The target was the bacterial manganese transport regulator: MEKLSFSLEDYIEEIYNQVLKNGQAKVTAIADALGVRKASVTGALNVLSEKKLINYAPYSPITLTAQGEKIAKEVLKKHENLAEFFVEVLNIPCDEALEIACKMEHIVSDKLFDNMVKLTEYVKSSQTDLKKIF

The starting antibody Fv had a heavy chain (HC) and a light chain (LC), each numbered sequentially: VH: QVQLVQSGAEVKKPGASVKVSCKAFGYSFIRYVIHWVRQAPGQGLEWVGWIIIMSGIKNYAQKFQGRVTMTRDTSISTAYMELSRLRSDDTAVYYCARTRDESDVFSPLLYWGQGTMVTVSS VL: DIQMTQSPSSVSASVGDRVTIACRASQSVNSYLNWYQQRPGKAPQLLIYAASTLNSGVPSRFSGSGSGTDFTLTINSLQPEDFATYYCQQAYTVWTTFGGGTKLEIK

This is the structural model for those sequences.
Amino acid sequence: MEKLSFSLEDYIEEIYNQVLKNGQAKVTAIADALGVRKASVTGALNVLSEKKLINYAPYSPITLTAQGEKIAKEVLKKHENLAEFFVEVLNIPCDEALEIACKMEHIVSDKLFDNMVKLTEYVKSSQTDLKKIF
Amino acid sequence: QVQLVQSGAEVKKPGASVKVSCKAFGYSFIRYVIHWVRQAPGQGLEWVGWIIIMSGIKNYAQKFQGRVTMTRDTSISTAYMELSRLRSDDTAVYYCARTRDESDVFSPLLYWGQGTMVTVSS
Amino acid sequence: DIQMTQSPSSVSASVGDRVTIACRASQSVNSYLNWYQQRPGKAPQLLIYAASTLNSGVPSRFSGSGSGTDFTLTINSLQPEDFATYYCQQAYTVWTTFGGGTKLEIK
Repeated sequence: MEKLSFSLEDYIEEIYNQVLKNGQAKVTAIADALGVRKASVTGALNVLSEKKLINYAPYSPITLTAQGEKIAKEVLKKHENLAEFFVEVLNIPCDEALEIACKMEHIVSDKLFDNMVKLTEYVKSSQTDLKKIF
Repeated sequence: QVQLVQSGAEVKKPGASVKVSCKAFGYSFIRYVIHWVRQAPGQGLEWVGWIIIMSGIKNYAQKFQGRVTMTRDTSISTAYMELSRLRSDDTAVYYCARTRDESDVFSPLLYWGQGTMVTVSS
Repeated sequence: DIQMTQSPSSVSASVGDRVTIACRASQSVNSYLNWYQQRPGKAPQLLIYAASTLNSGVPSRFSGSGSGTDFTLTINSLQPEDFATYYCQQAYTVWTTFGGGTKLEIK
């Protein structure tokens, strides 16, 4: 909770996804993906650079440091665990589950998250057919 | 028991398209990355691309940009590779392979499908 | 793209021999180097990842070493089932590449 602000977590996750997709991140692509102004992106990049989580310099591609990549992977894993709960337990289509998980990841408490993960693993391992409920 | 089962052999003419399927069994399909790797007769392995199943984020080798499309249908735990504008030198066995680790495109390729022979001839 | 060069392209050896296969990257891949074994008519199988870590179930006669640009796969006391083609793969970039392969044949 106190490691990065929720806004900064969204930025570092998006940078990571763009590096996977394109080998680098660009301010315009980040702004478009997050639906924010370029000035907000450059502000976030300066903070992430000050924290030594990204490589951000004039005329250079935006990339992640080793520590930045570690944090981005942790944020992404929480997103993926939430989406898997919606898919496997609640029978929600994957595209909708990803959208919901993105919106919820910042408000889910640690205990709620842990219990969601435990229930997901129970449903997967027991092969329980929950479709009858829905 | 993790298993990847691919669609059957295809014979195509130059200029056509082919879509190879890769159905996953025995694991959480949405948690992993699928790579596609091909092998021409008597030749080495050639990486085609990968797709992160949950997000649909994908990346392709440069020589296939514009001709390959990787998709998935998570409702049936199936990944697809479509290659268009086929040429005779696209004749190869096409493999799907799952990463060892969840959500990591850099993870080694632990589980492989049986391969799909695609033959392109006049 | 990072080019992966394997040598030799083929090697003939007898059961019990020690065999060494080299893989060179065109630039540093740190330790993000994997080795695969492919028997005739079969899909590849993971042998070694992270340059030197044996995959589960791989016999201890296989070993991997190296970092940066120069890597080696060693088979100590070759067995009949080891006659196959071996491939290295860099997994350092999002555009992974394979070496050209080394075919290990019975003498």

All structures and outcomes here were computed, not measured, and real binding may differ.

## Step 1: HC 28 and LC 94

We begin with HC S28H/LC V94W, which was computed to be strongly unfavorable. HC S28 had hydrogen-bonded to target E84, and LC V94 had rested against target L20. The mutant could not be placed reliably, so no new contacts explained the result. The starting design remained the baseline.

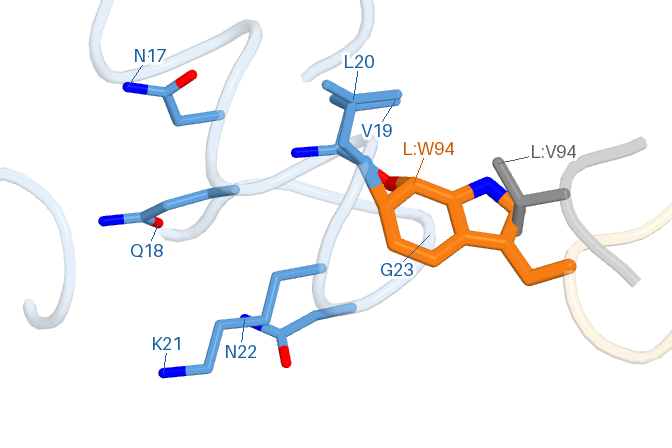
LC V94W near target V19, L20 and N22, with the old side chain gray, the new one orange and target residues blue. Only one of the repeated predictions is pictured each time, with dashes for its possible hydrogen bonds; some don't hold up in repeat predictions, and the text doesn't count them.

## Step 2: HC 50 and 57

In CDR-H2, HC W50S/I57Q also came out as highly unfavorable. The tryptophan had covered target L20, and the isoleucine had lain against target N17 and K21. Two polar replacements plausibly removed useful hydrophobic surface, although the modelled complex was too uncertain to confirm that.

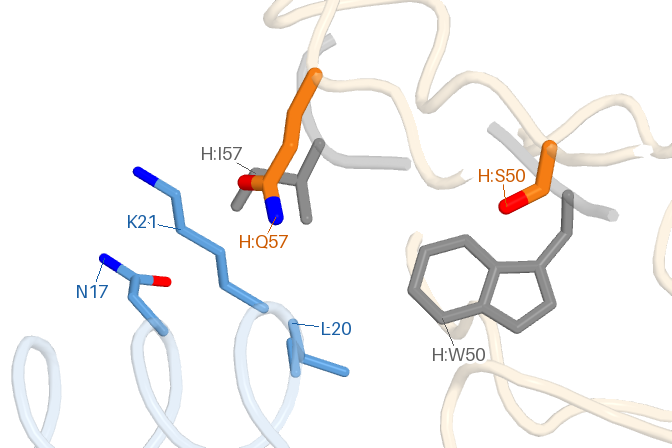
HC W50S/I57Q beside target N17, L20 and K21.

## Step 3: HC 56

HC G56K, in the same loop, was computed to be strongly favorable and became the baseline. Glycine had made no lasting contact, whereas lysine reached target D95 and formed a salt bridge. That pairing of opposite charges probably explained the gain, though HC I30 also picked up target C94.

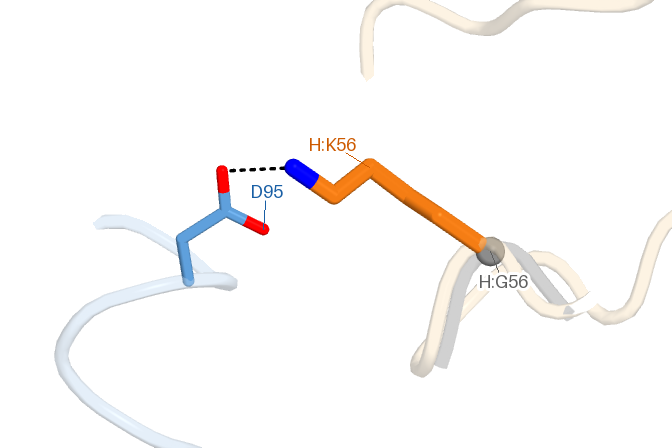
HC G56K with target D95.

## Step 4: HC 54

For HC M54F, the prediction was very unfavorable. Both side chains touched target E80, A83 and L98, and LC W95 even gained target G23, so the contacts alone offered no explanation. Perhaps flexible methionine fitted this helical surface better than a rigid ring.

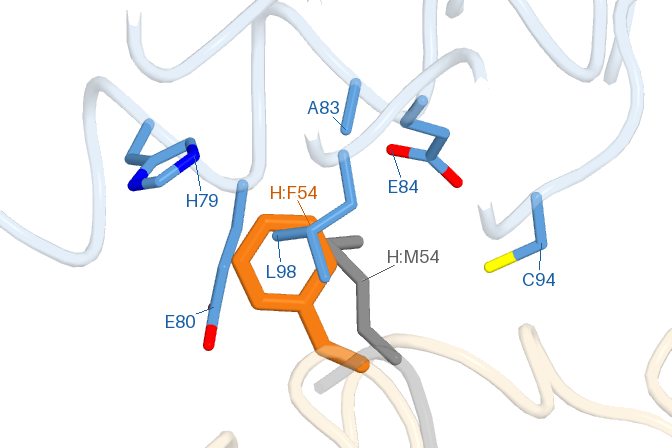
HC M54F among target E80, A83, C94 and L98.

## Step 5: HC 28 and LC 94

HC S28G/LC V94W was computed to be unfavorable. Glycine gave up the hydrogen bond to target E84 and only grazed target K124. The tryptophan met target V19 instead of L20, while HC F106 lost target L20 and LC W95 lost target N22. The bulky ring may have displaced its neighbors, but either mutation could have been responsible.

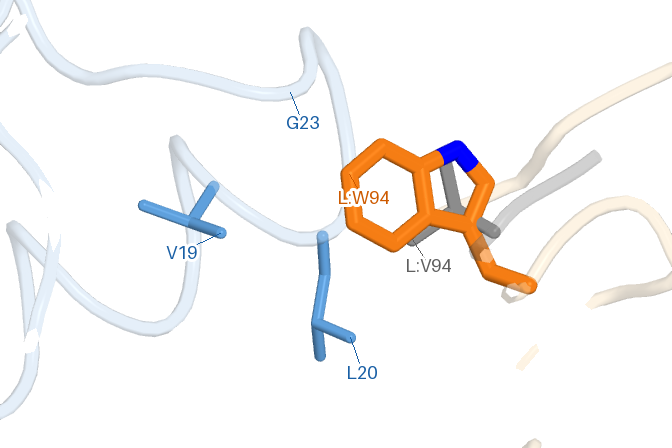
LC V94W alongside target V19, L20 and G23.

## Step 6: HC 103

Turning to CDR-H3, the computed effect of HC S103H was unfavorable. Serine had hydrogen-bonded to target E80, and histidine merely leaned on it. Losing that bond was a likely cost. Elsewhere, HC R31 approached the similarly charged target K124, and a new hydrogen bond from HC S28 to target E88 did not rescue the design.

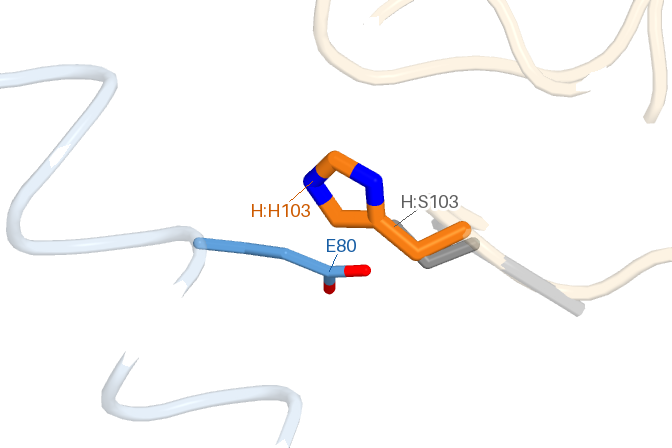
HC S103H next to target E80.

## Step 7: HC 31 and 59

A strongly unfavorable prediction followed for HC R31S/N59S. In CDR-H1, the arginine had touched target E80, hydrogen-bonded to target N81 and formed a salt bridge with target E84. The asparagine had bonded to the backbone of target L20 and K21. Serines were probably too short for these jobs, but no dependable structure emerged.

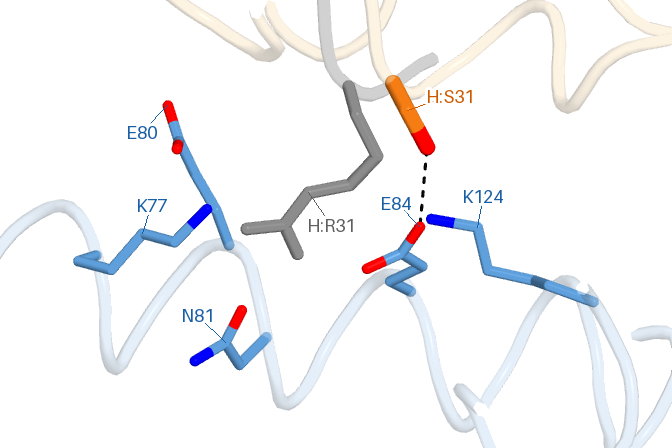
HC R31S facing target E80, N81 and E84.

## Step 8: HC 103 and 105

HC S103R/V105W was computed to be very unfavorable too. Before the change, serine had bonded to target E80 and valine had just brushed target L20. Two large side chains may have crowded CDR-H3, though with the mutant's placement unresolved, that remained a guess.

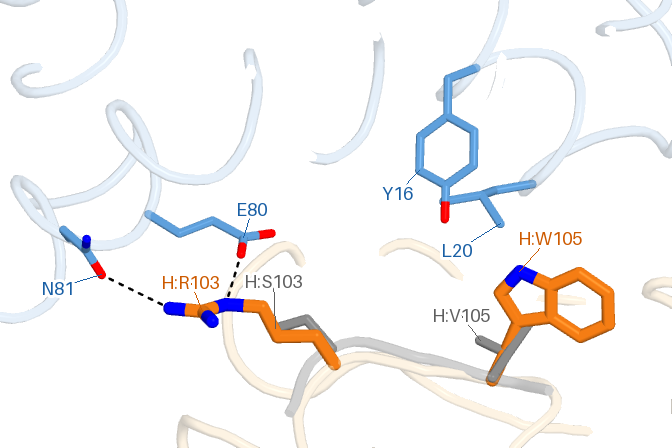
HC S103R/V105W with target Y16, L20, E80 and N81.

## Step 9: HC 31 and 57

The pair HC R31M/I57R was predicted to be unfavorable. Methionine still lay against target E80 and E84, but could supply neither the salt bridge nor the hydrogen bond to target N81. The new HC R57 kept target N17 and lost target K21, a fellow positive charge. Target E84 also lost HC I30 and acquired an acidic neighbor in HC E102. Poorer charge matching at either site could have contributed.

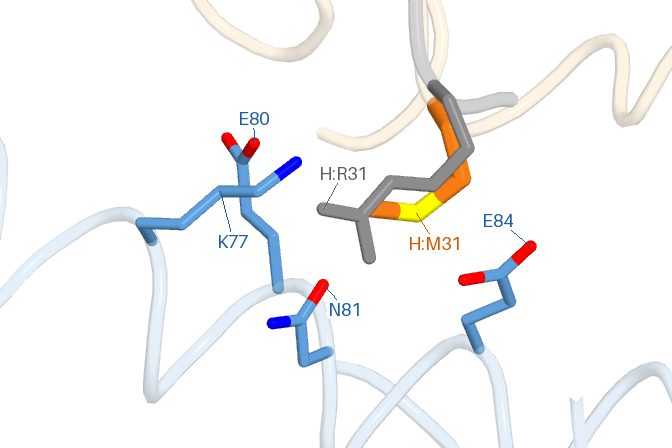
HC R31M near target K77, E80, N81 and E84.

## Step 10: HC 52

Back in CDR-H2, HC I52F was computed to be unfavorable. Isoleucine had scarcely reached target L20, while phenylalanine settled against it, and LC W95 gained target G23. These added contacts did not account for the outcome. The ring may simply have been awkward for the loop to accommodate.

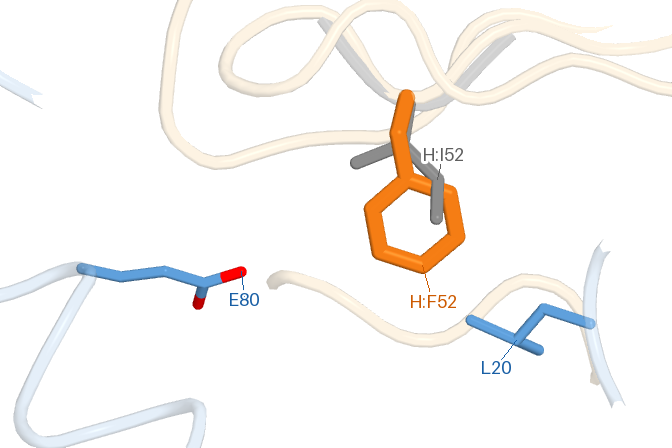
HC I52F with target L20 and E80.

## Step 11: HC 30

HC I30L gave an unfavorable prediction. Leucine kept target V87 and C94 but let go of target E84, and the hydrogen bond from HC S28 switched from target E84 to K124. Moving a side-chain branch was apparently enough to alter how CDR-H1 met the helix.

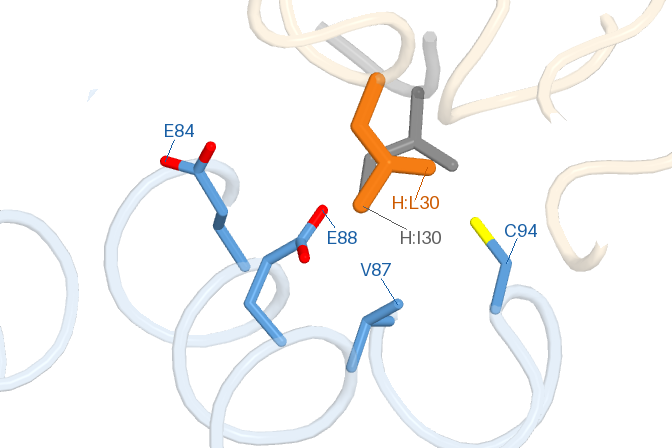
HC I30L among target E84, V87, E88 and C94.

## Step 12: HC 102 and 106

HC E102F/F106W was computed to be favorable, and both mutations joined HC G56K in the baseline. HC 102 had no stable contact before or after. At HC 106, phenylalanine had touched only target L20, whereas tryptophan spanned target Y16, L20 and K73. HC D104 also gained a salt bridge to target K73, and HC V105 closed onto target L20. The broader ring offered a plausible reason, but removing a negative charge near an acidic surface might have helped as well.

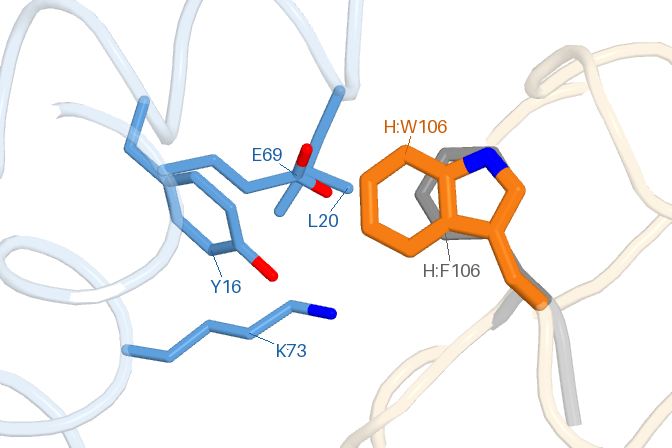
HC F106W beside target Y16, L20, E69 and K73.

## Step 13: LC 95

In CDR-L3, LC W95Q was computed to be roughly neutral, and the baseline kept its tryptophan. Glutamine lost the contact with target N22. The links from HC N59, D104 and V105 to target K21, K73 and L20, respectively, disappeared too. Since the outcome hardly moved, these contacts seemed dispensable here.

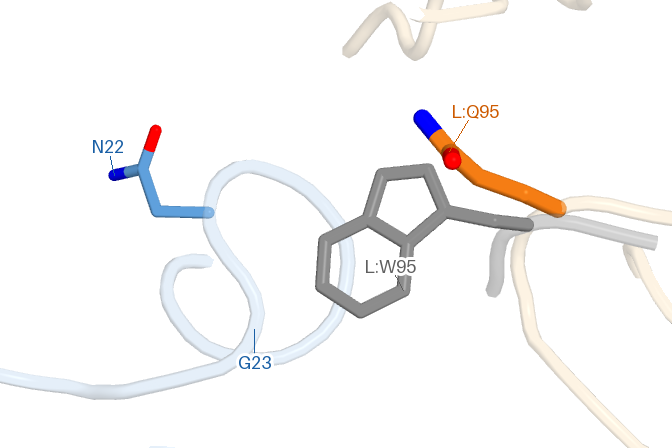
LC W95Q near target N22 and G23.

## Step 14: HC 28 and 103

With HC S28N/S103D, the prediction was strongly unfavorable. In this baseline HC S28 had bonded to target E84 and E88, and asparagine retained only the first. Aspartate replaced the hydrogen bond to target E80 with two negative charges side by side, while HC W106 lost target K73. Repulsion was a reasonable suspect, although the aspartate was not tested alone.

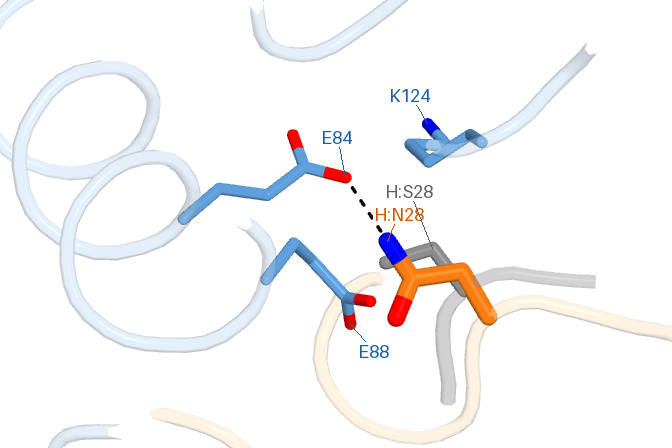
HC S28N with target E84, E88 and K124.

## Step 15: LC 32

LC Y32R, in CDR-L1, was computed to be favorable and was carried forward. Tyrosine had lacked a consistent partner, whereas arginine formed a salt bridge with target E69. It also came close to the positive target K73, but the attraction appeared to outweigh that cost.

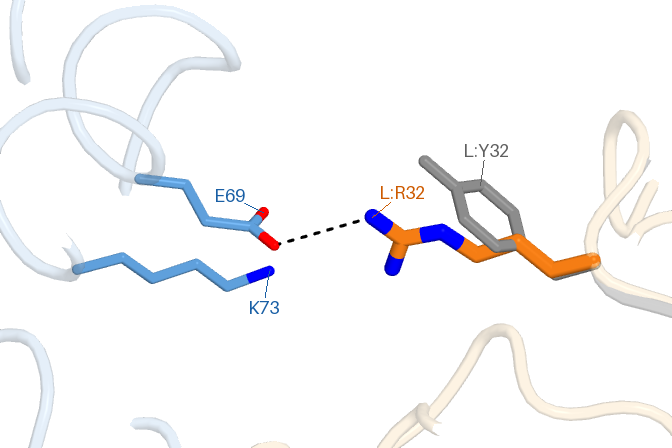
LC Y32R alongside target E69 and K73.

## Step 16: HC 103

On its own, HC S103R was computed to be unfavorable, leaving the baseline unchanged. Arginine lay against target E80 and traded serine's hydrogen bond for a salt bridge. Meanwhile HC I30 lost target C94, and HC R31 paired with target E121 while nearing the positive target K124. Even with a complementary charge, a long side chain seemed to suit this spot less well than serine.

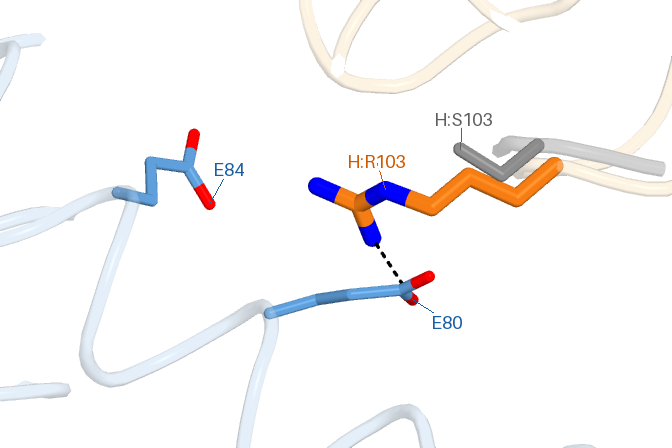
HC S103R near target E80 and E84.

## What the predictions favored

The best design combined HC G56K/E102F/F106W with LC Y32R. It was computed to be far more favorable than the start, with a confidently modelled interface.

Its sequence was: VH: QVQLVQSGAEVKKPGASVKVSCKAFGYSFIRYVIHWVRQAPGQGLEWVGWIIIMSKIKNYAQKFQGRVTMTRDTSISTAYMELSRLRSDDTAVYYCARTRDFSDVWSPLLYWGQGTMVTVSS VL: DIQMTQSPSSVSASVGDRVTIACRASQSVNSRLNWYQQRPGKAPQLLIYAASTLNSGVPSRFSGSGSGTDFTLTINSLQPEDFATYYCQQAYTVWTTFGGGTKLEIK

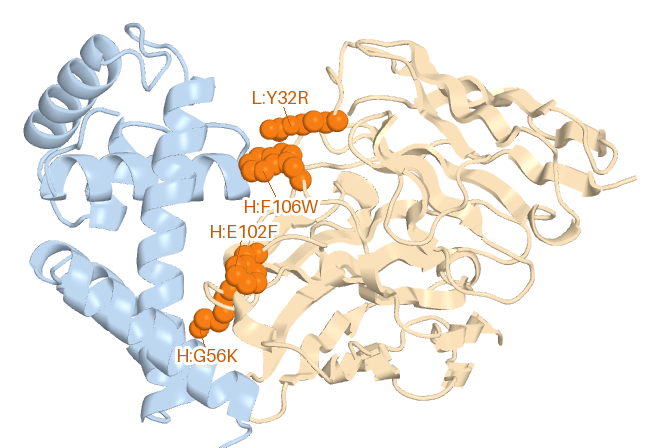
The whole final complex, with the target pale blue, the binder pale orange and side chains that differ from the start as orange spheres.

So what did this target want? Along its acidic helix, the predictions favored arginine at HC 31 for target N81 and E84, and small, neutral hydrogen-bonding serines at HC 28 and 103 for target E84 and E80. Beside them, branched HC I30 and flexible HC M54 covered the patch formed by target A83, V87, C94 and L98.

Around target L20, they favored a hydrophobic cluster of HC W50, I57 and W106 with compact LC V94, while HC N59 bonded to the target backbone. HC W106 was only ever tested together with HC F102. The clearest individual gains came from positive side chains at previously unengaged positions: HC K56 for target D95 and LC R32 for target E69. LC 95 tolerated glutamine.

The predictions argued against phenylalanine at HC 52 or 54, leucine at HC 30, and larger or charged residues at HC 103. Paired mutations that removed HC R31 or W50, or changed HC S28 while enlarging LC V94, also fared poorly. Overall, they favored keeping the shapes that already fitted and adding complementary charges around them.